Engineer: The target is a flavodoxin-like domain-containing protein from Actinomycetota: MAKVLVAYGTKMGGTEVIAGRVAEALRSRGHEVTFAAAGDAPRKAQFDAAVIGSGLYAGRWRPEAVRLLQRLARRGGEPPRVWLFHSGPLGDDHADDPQAPPEKVQALAERLGAADVVTFGGRLSGDAGGFIAKAMVRNGKAGDWRQLDHAAAWANAIADELGG

The starting minibinder has 82 residues: QNFLSSEQRADLADIFEAVMAGKADPKDLKKLEKIEKVVRKHKNASDLVRRLKSVIKSGGKLSEEDADFLDKNLVKVFAPYP

Here is the predicted structure of the unmutated complex.
């Protein structure tokens, strides 16, 4: 049994659902999971592992997710094992397409010893804000390509590495 | 299809939002010129950048035709990777 932080940055709630499925899978494997928005993640608690994700919007992660990574990279003591994900791709044929994280996120991932950032399909709702999201909706790109079974499979692989 | 860096995608997105909101900034032309060099072999992205530059150079006057073009061509450049 490991103590695991699962944290997420999200603009519209889409990444929270992915992170929730990860947390559910880790809990079902007997791990103690703290599930929080990145801005609410406990500052002083110690974890054996952290799974941290964000929506990827126009080449950026959510700032609260980036700040959480910065905080973890600066902590003394034994660092947690870190896994990273983001969600972005729209469309059935593109949901599995890997996307590189922003350069700052990649550098933090390297400092943390994290594996490559995993990409999951995104969600775009008809009530999205901003001209880019609205243009996407007007041009038929609204939908939900979050592959929650893929997130669960990934979480089970993480659980295997944490000891089982 | 991810021929722009994350920072260049962010710059392009910010400029697009500003132009569509009627808040075009002439200082963005330099960023667009750098992006244009990166995307010149990619027709849809090159066309988008050229139109954004044209609107900015005209003082930010966004015609209905320019708005329609930008709206439809953004999707060709950013989708499926918003």
């Amino acid at each position: 049994m490991a103590k695991v932080l699962v944290a997420y940055g999200t603009k519209m709630g889409g990444t929270e659902v992915i992170a929730g499925r990860v947390a559910e899978a880790l809990r079902s494997r007997g791990h103690e999971v703290t599930f929080a928005a990145a801005g609410d993640a406990p500052r002083k608690a110690q974890f054996d592992a952290a799974v941290i994700g964000s929506g990827l919007y126009a080449g950026r992660w959510r700032p609260e997710a980036v700040r959480l990574l910065q905080r973890l990279a600066r902590r003394g003591g034994e660092p947690p094992r870190v896994w990273l994900f983001h969600s972005g791709p729209l469309g059935d044929d593109h949901a599995d397409d890997p996307q590189a994280p922003p350069e700052k996120v990649q550098a933090l991932a390297e400092r943390l010893g994290a594996a490559d950032v995993v990409t999951f399909g995104g969600r775009l709702s008809g009530d999205a804000g901003g001209f880019i999201a609205k243009a996407m909706v007007r041009n038929g790109k609204a939908g939900d390509w979050r592959q929650l079974d893929h997130a669960a499979a990934w979480a089970n692989a993480i659980a295997d590495e944490l000891g089982g | 299809q991810n021929f722009l860096s994350s920072e260049q995608r962010a710059d392009l997105a910010d400029i697009f939002e500003a132009v569509m909101a009627g808040k075009a900034d002439p200082k963005d032309l330099k960023k667009l010129e750098k992006i244009e060099k990166v995307v010149r072999k990619h027709k849809n992205a090159s066309d988008l950048v050229r139109r954004l530059k044209s609107v900015i150079k005209s003082g930010g006057k966004l015609s209905e035709e320019d708005a329609d073009f930008l709206d439809k061509n953004l999707v060709k450049v950013f989708a499926p990777y918003p």

Where do they meet?

Analyst: Binder helix 1 lies against target Gly59, Arg60, Phe131 and Ile132. Helix 4 follows the target helix from Ile132 to Asn139, and the binder's tail reaches the loops around target Ala58 and Leu90. All structures and outcomes here are computed, not measured.

Engineer: With the start as the parent sequence, is Met20→Ala plus Tyr81→Phe better, worse or the same?

Analyst: Far worse, by prediction, with no reliable placement on the target. Binder Met20 rests on target Phe131, and binder Tyr81 hydrogen-bonds to target His94 and Asp97. Alanine has less reach and phenylalanine lacks the hydroxyl, so either could matter.

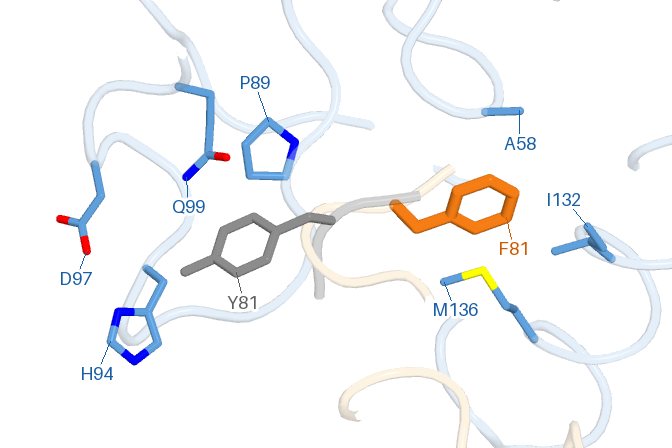
Tyr81→Phe, with the old side chain gray, the new one orange and target residues, including His94 and Asp97, blue. Here and below, any dashes link polar atoms that lie close in one sampled model; a bond that most other predictions lack is treated as absent in the text.

Engineer: How do Phe16→Asp and Glu17→Leu affect the favourability of binding?

Analyst: It drops sharply in the model, leaving the binding mode uncertain. Both original residues touch target Phe131 and Ile132, and the glutamate bonds to their backbone. Aspartate brings charge to a greasy patch, while leucine's side chain cannot hydrogen-bond.

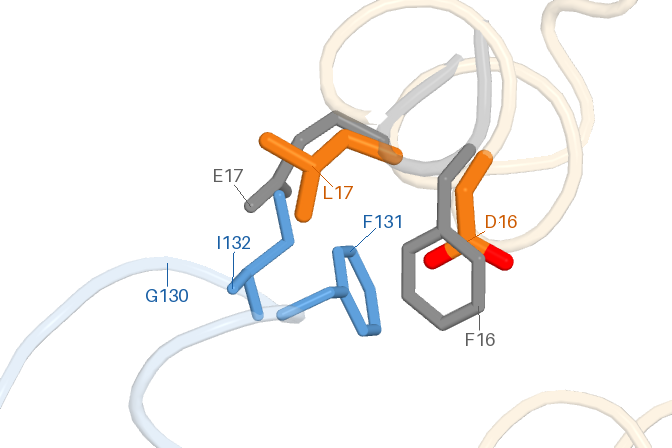
Phe16→Asp and Glu17→Leu, overlaid on the parent pose, by target Phe131 and Ile132.

Engineer: What do Ala10→Tyr, Ala13→Phe, Ala79→Lys and Pro80→Gln do to affinity?

Analyst: They greatly lower predicted affinity, and no dependable complex emerges. The three alanines sit by target Arg60, Ala58 and Met136 respectively, so larger side chains may crowd the interface. The proline against target His94 also goes.

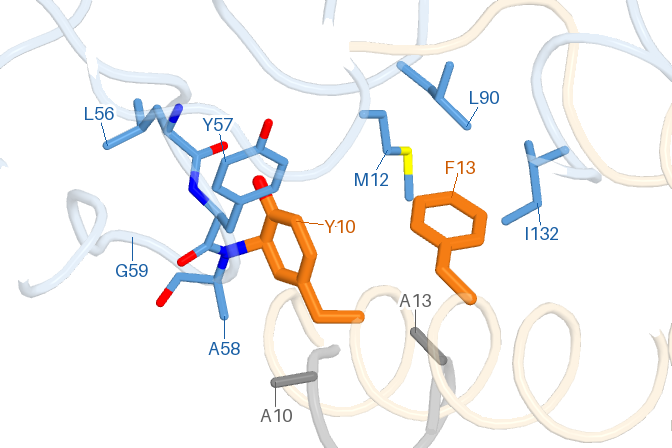
Ala10→Tyr and Ala13→Phe near target Ala58, Gly59 and Ile132.

Engineer: Asn2→Asp, Ala10→Pro, Ala79→Gly and Pro80→Val: gain, loss or wash?

Analyst: A large predicted loss, without a trustworthy structure. Proline may disrupt binder helix 1, and glycine and valine may unsettle the stretch whose backbone bonds to target Leu90.

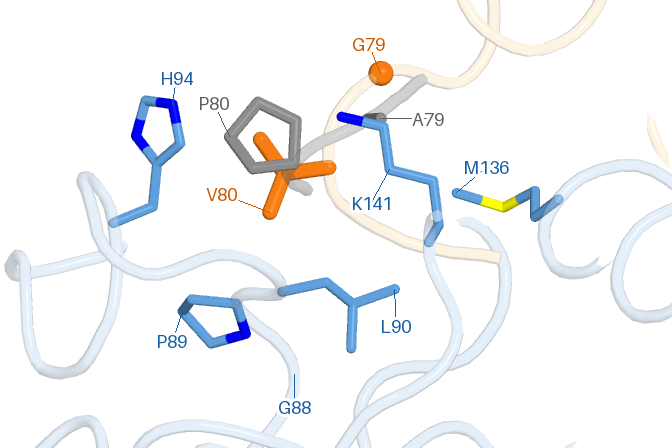
Ala79→Gly and Pro80→Val near target Leu90, His94 and Lys141.

Engineer: Do Ala13→Val, Ala21→Glu, Leu74→Phe and Pro82→Leu tighten or loosen the complex?

Analyst: They loosen the modelled complex greatly, and its geometry becomes unclear. In the parent sequence, Ala21 meets target Phe131, Leu74 meets target Ile132, and Pro82 meets target Gly88 and Leu90. With several patches altered, no single substitution can be blamed.

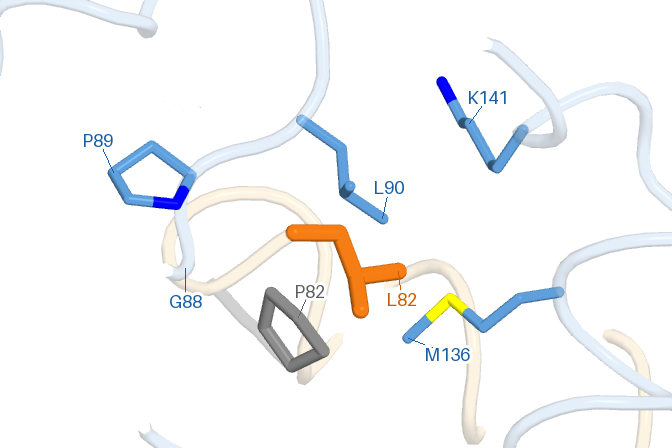
Pro82→Leu, overlaid on the parent pose, by target Gly88 and Leu90.

Engineer: Is Asp71→Glu with Leu74→Phe better, worse or the same?

Analyst: Better, as predicted, and it becomes the parent sequence. Binder Glu71 keeps the salt bridge to target Arg138 and the hydrogen bond to Asn139. Binder Phe74 reaches target Met136 as well as Ile132, although binder Glu17 loses its bonds to the target backbone. Broader hydrophobic packing may explain the gain, but neither substitution is tested alone.

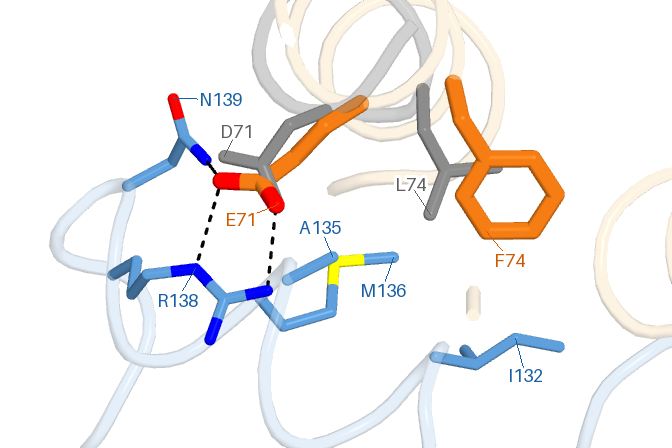
Asp71→Glu and Leu74→Phe beside target Ile132, Met136, Arg138 and Asn139.

Engineer: How does favourability respond to Pro80→Trp and Tyr81→Phe?

Analyst: It goes down in the model. Binder Trp80 lies against target Pro89 and His94 but loses the backbone bond to Leu90. Binder Phe81 only grazes the target, without tyrosine's hydrogen bonds to target His94 and Asp97.

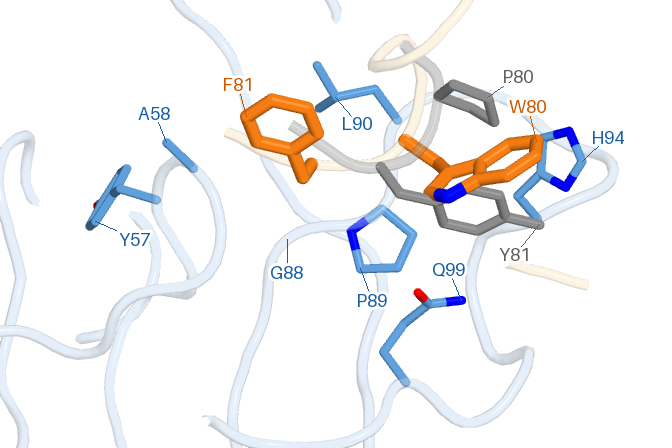
Pro80→Trp and Tyr81→Phe near target Pro89, Leu90 and His94.

Engineer: What happens to affinity with Ala13→Ile, Phe16→His, Glu17→Asp and Glu71→Ile?

Analyst: Expected affinity falls steeply, and the binder has no clear placement. Isoleucine cannot keep the salt bridge to target Arg138, and histidine is probably a poorer partner than phenylalanine for target Ile132.

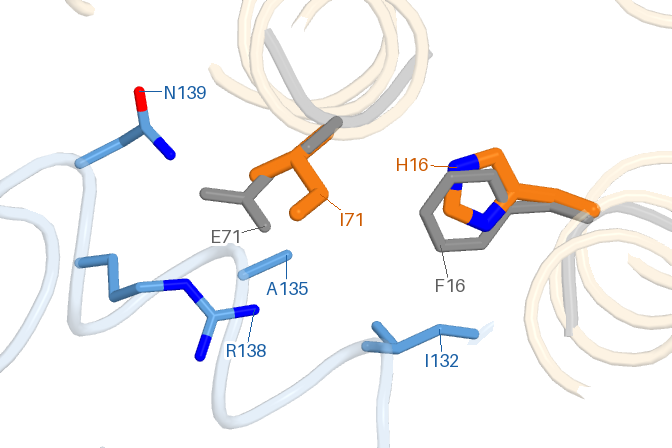
Glu71→Ile and Phe16→His, overlaid on the parent pose, by target Ile132 and Arg138.

Engineer: Quick check on Arg9→Tyr, Asp28→Phe, Phe78→Gln and Pro82→Phe: gain, loss or wash?

Analyst: A large predicted gain, so all four enter the parent sequence. Binder Phe82 keeps proline's contacts with target Tyr57 and Leu90 and extends to Gly88, Leu124, Ala133 and Met136. Its backbone bonds to target Gly59 as well as Ala58. Binder Gln78 rests on target Met136, while binder Tyr9 only brushes the target and Phe28 makes no lasting contact.

Binder Asn2 and Ser6 also gain hydrogen bonds to target Gln99 and Gly59, though binder Pro80 loses its bond to target Leu90. Filling a hydrophobic pocket with the terminal ring is a likely explanation, but this step does not isolate it.

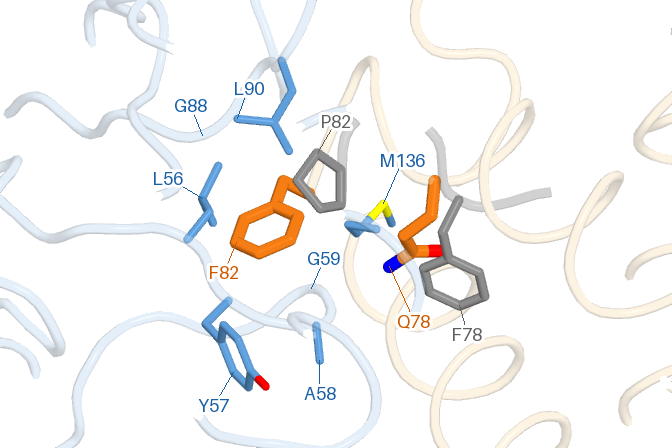
Pro82→Phe and Phe78→Gln among target Tyr57, Ala58, Leu90 and Met136.

Engineer: How does Ala10→Leu with Glu71→Asp compare with this parent sequence?

Analyst: It is predicted to be far worse, with no convincing arrangement. Leucine may be too bulky against target Gly59 and Arg60. Aspartate shortens the reach toward target Arg138, although it makes that salt bridge in the starting design.

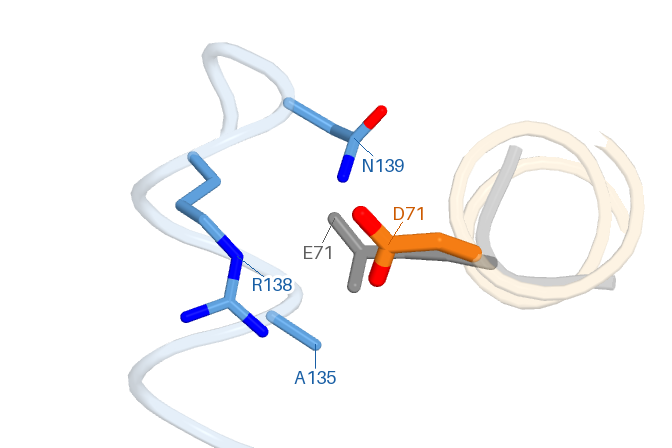
Glu71→Asp, overlaid on the parent pose, by target Arg138 and Asn139.

Engineer: How is favourability affected by Ser6→Asn and Glu17→Asn?

Analyst: Computed favourability goes far down. Binder Asn6 bonds to the backbone of target Ala100 and Pro101 instead of Gly59, and binder residue 17 shifts from target Phe131 to Ile132. Binder Ala10, Ala13 and Gln78 each lose some packing, suggesting that the binder sits differently.

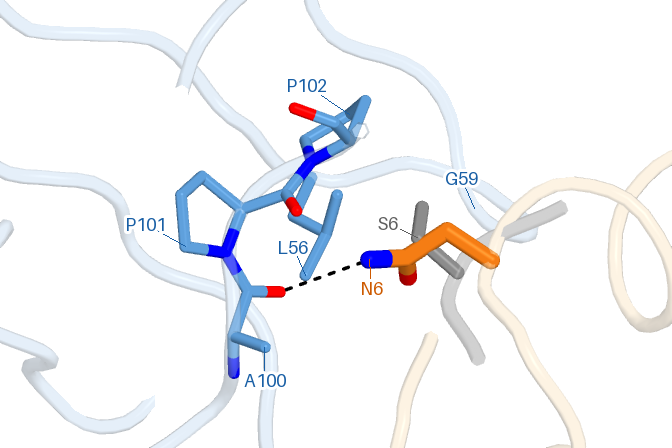
Ser6→Asn near target Gly59, Ala100 and Pro101.

Engineer: What do Tyr9→Arg and Ala79→Ser do to affinity?

Analyst: They lower it greatly in the prediction, and the local contacts do not explain why. Serine keeps alanine's contacts with target Leu90 and Lys141, and arginine, like tyrosine, only skims the surface. The losses appear elsewhere, including binder Asn2's bond to target Gln99.

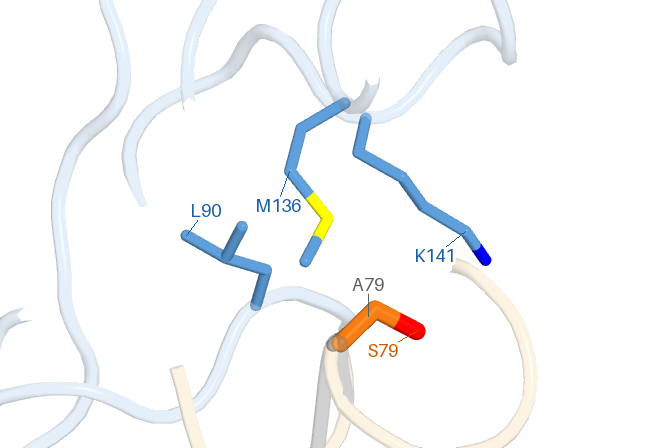
Ala79→Ser beside target Leu90, Met136 and Lys141.

Engineer: Is Asn2→Asp with Pro80→Phe a gain, a loss or a wash?

Analyst: A heavy computed loss. Both positions give up hydrogen bonds to target Gln99, although phenylalanine still touches target His94. Binder Ser6 switches from target Gly59 to Ala100, and binder Tyr81 loses its own bond to that alanine. This polar network seems easily disturbed.

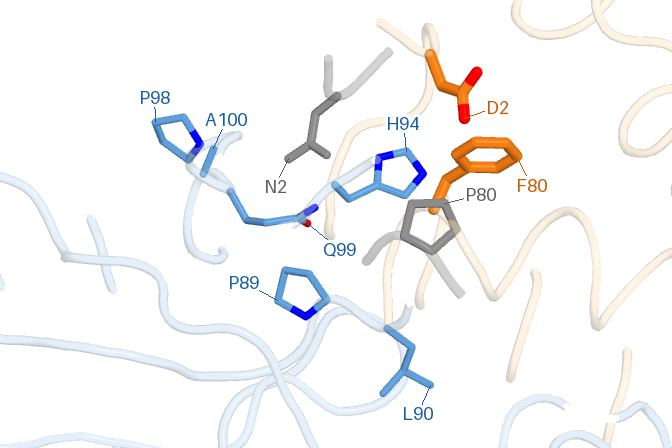
Asn2→Asp and Pro80→Phe near target His94, Gln99 and Ala100.

Engineer: In the model, do Glu17→Gly, Phe74→Leu, Ala79→Asp and Phe82→Tyr tighten or loosen the complex?

Analyst: They loosen it severely, leaving no credible predicted fit. Glycine can weaken a helix, leucine offers target Ile132 less surface, and tyrosine adds a hydroxyl to a largely nonpolar pocket. Their effects cannot be separated from the aspartate's.

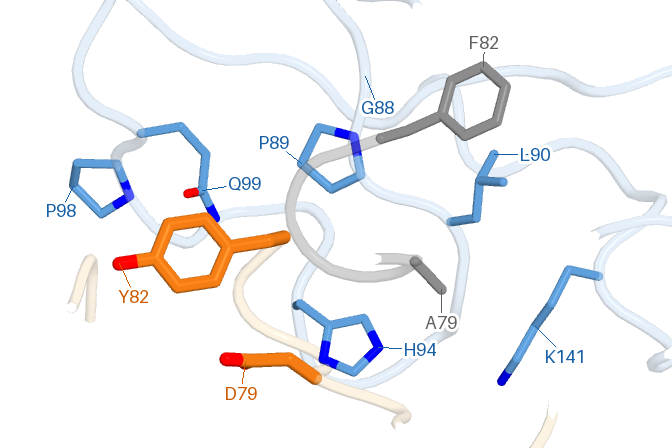
Phe82→Tyr and Ala79→Asp, overlaid on the parent pose, by target Gly88, Leu90 and Lys141.

Engineer: Are Glu7→Lys, Glu17→Tyr, Glu71→Asp and Ala79→Leu together better, worse or the same?

Analyst: Far worse by prediction, with the docking unresolved. Lysine might relieve repulsion between binder Glu7 and target Glu103, but no benefit shows in this combination. Crowding near target Leu90 or a shorter reach to target Arg138 could outweigh it.

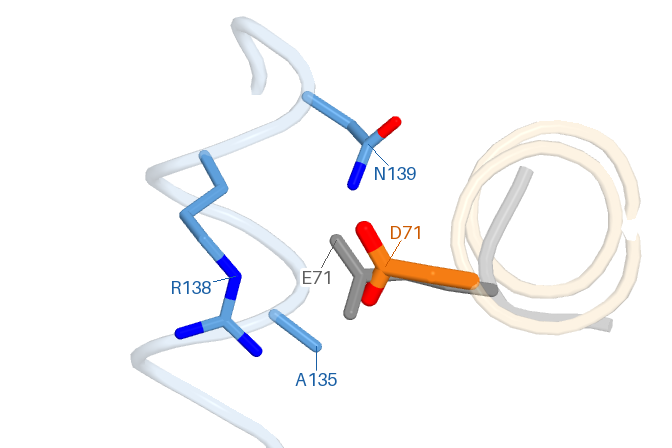
Glu71→Asp, overlaid on the parent pose, by target Ala135, Arg138 and Asn139.

Engineer: Where does favourability go with Ala10→Phe, Asp14→Leu, Tyr81→Leu and Phe82→Trp?

Analyst: Sharply down in the model, which gives no reliable complex. The leucines cannot reproduce aspartate's salt bridge to target Arg60 or tyrosine's hydrogen bond to target Ala100. Tryptophan may also overfill the terminal pocket.

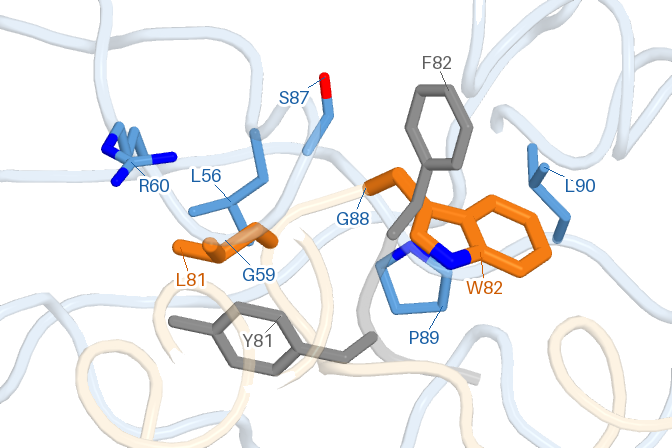
Phe82→Trp and Tyr81→Leu, overlaid on the parent pose, by target Leu56, Gly59 and Leu90.

Engineer: What do Met20→Ala and Gln78→Met do to affinity?

Analyst: Nothing meaningful; predicted affinity holds about steady, and the parent sequence stays. Binder Ala20 still touches target Phe131, and binder Met78 still meets target Met136. That hints that Tyr81→Phe is the costlier substitution in the first step, though the surrounding sequence differs.

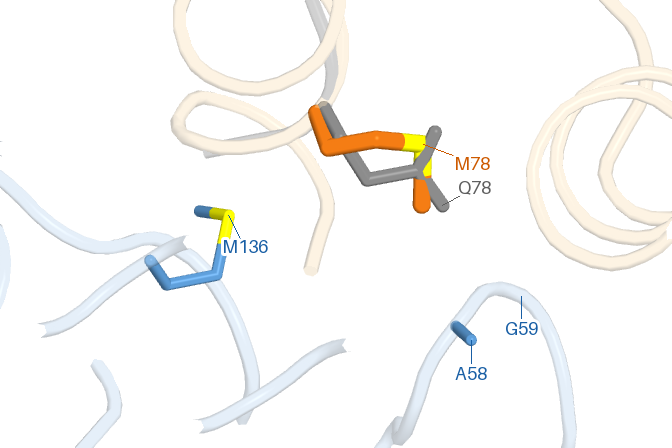
Gln78→Met near target Ala58, Gly59 and Met136.

Engineer: Glu71→Ala and Pro80→Val: gain, loss or wash?

Analyst: A large predicted loss. Alanine gives up the salt bridge to target Arg138 and the hydrogen bond to Asn139, while valine loses proline's hold on target His94 and Gln99. Binder Glu17 regains its bonds to the target backbone, apparently without compensating.

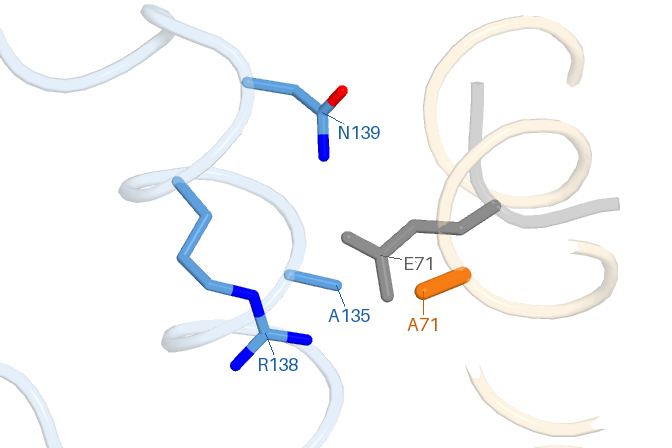
Glu71→Ala beside target Ala135, Arg138 and Asn139.

Engineer: Which design is best overall?

Analyst: The one carrying Arg9→Tyr, Asp28→Phe, Asp71→Glu, Leu74→Phe, Phe78→Gln and Pro82→Phe. It is predicted to bind far better than the start, with a confidently modelled interface: QNFLSSEQYADLADIFEAVMAGKADPKFLKKLEKIEKVVRKHKNASDLVRRLKSVIKSGGKLSEEDADFLEKNFVKVQAPYF

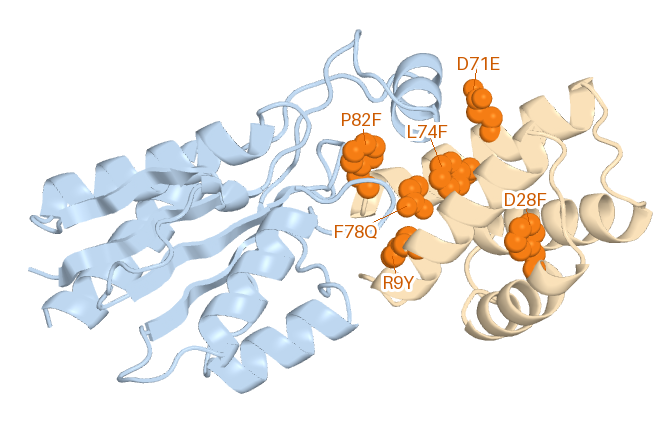
The whole final complex, with the target pale blue, the binder pale orange and side chains that differ from the start as orange spheres.

Engineer: What does this target want from a binder?

Analyst: The predictions favour hydrophobic packing edged by polar contacts. Binder Phe82 occupies the pocket lined by target Tyr57, Leu90, Leu124 and Met136, while binder Phe16 and Phe74 cover the patch at target Phe131 and Ile132. The binder's acidic Asp14 and Glu71 pair with target Arg60 and Arg138. Binder Asn2, Ser6, Pro80 and Tyr81 supply hydrogen bonds to the target loops.

They also favour small side chains at binder positions 10, 13 and 79, whereas 20 and 78 look more tolerant. They argue against adding bulk at those alanines, putting polar residues at 16, removing the acids, or replacing Pro80, Tyr81 or Phe82. Because every step combines substitutions, each of these preferences remains an inference.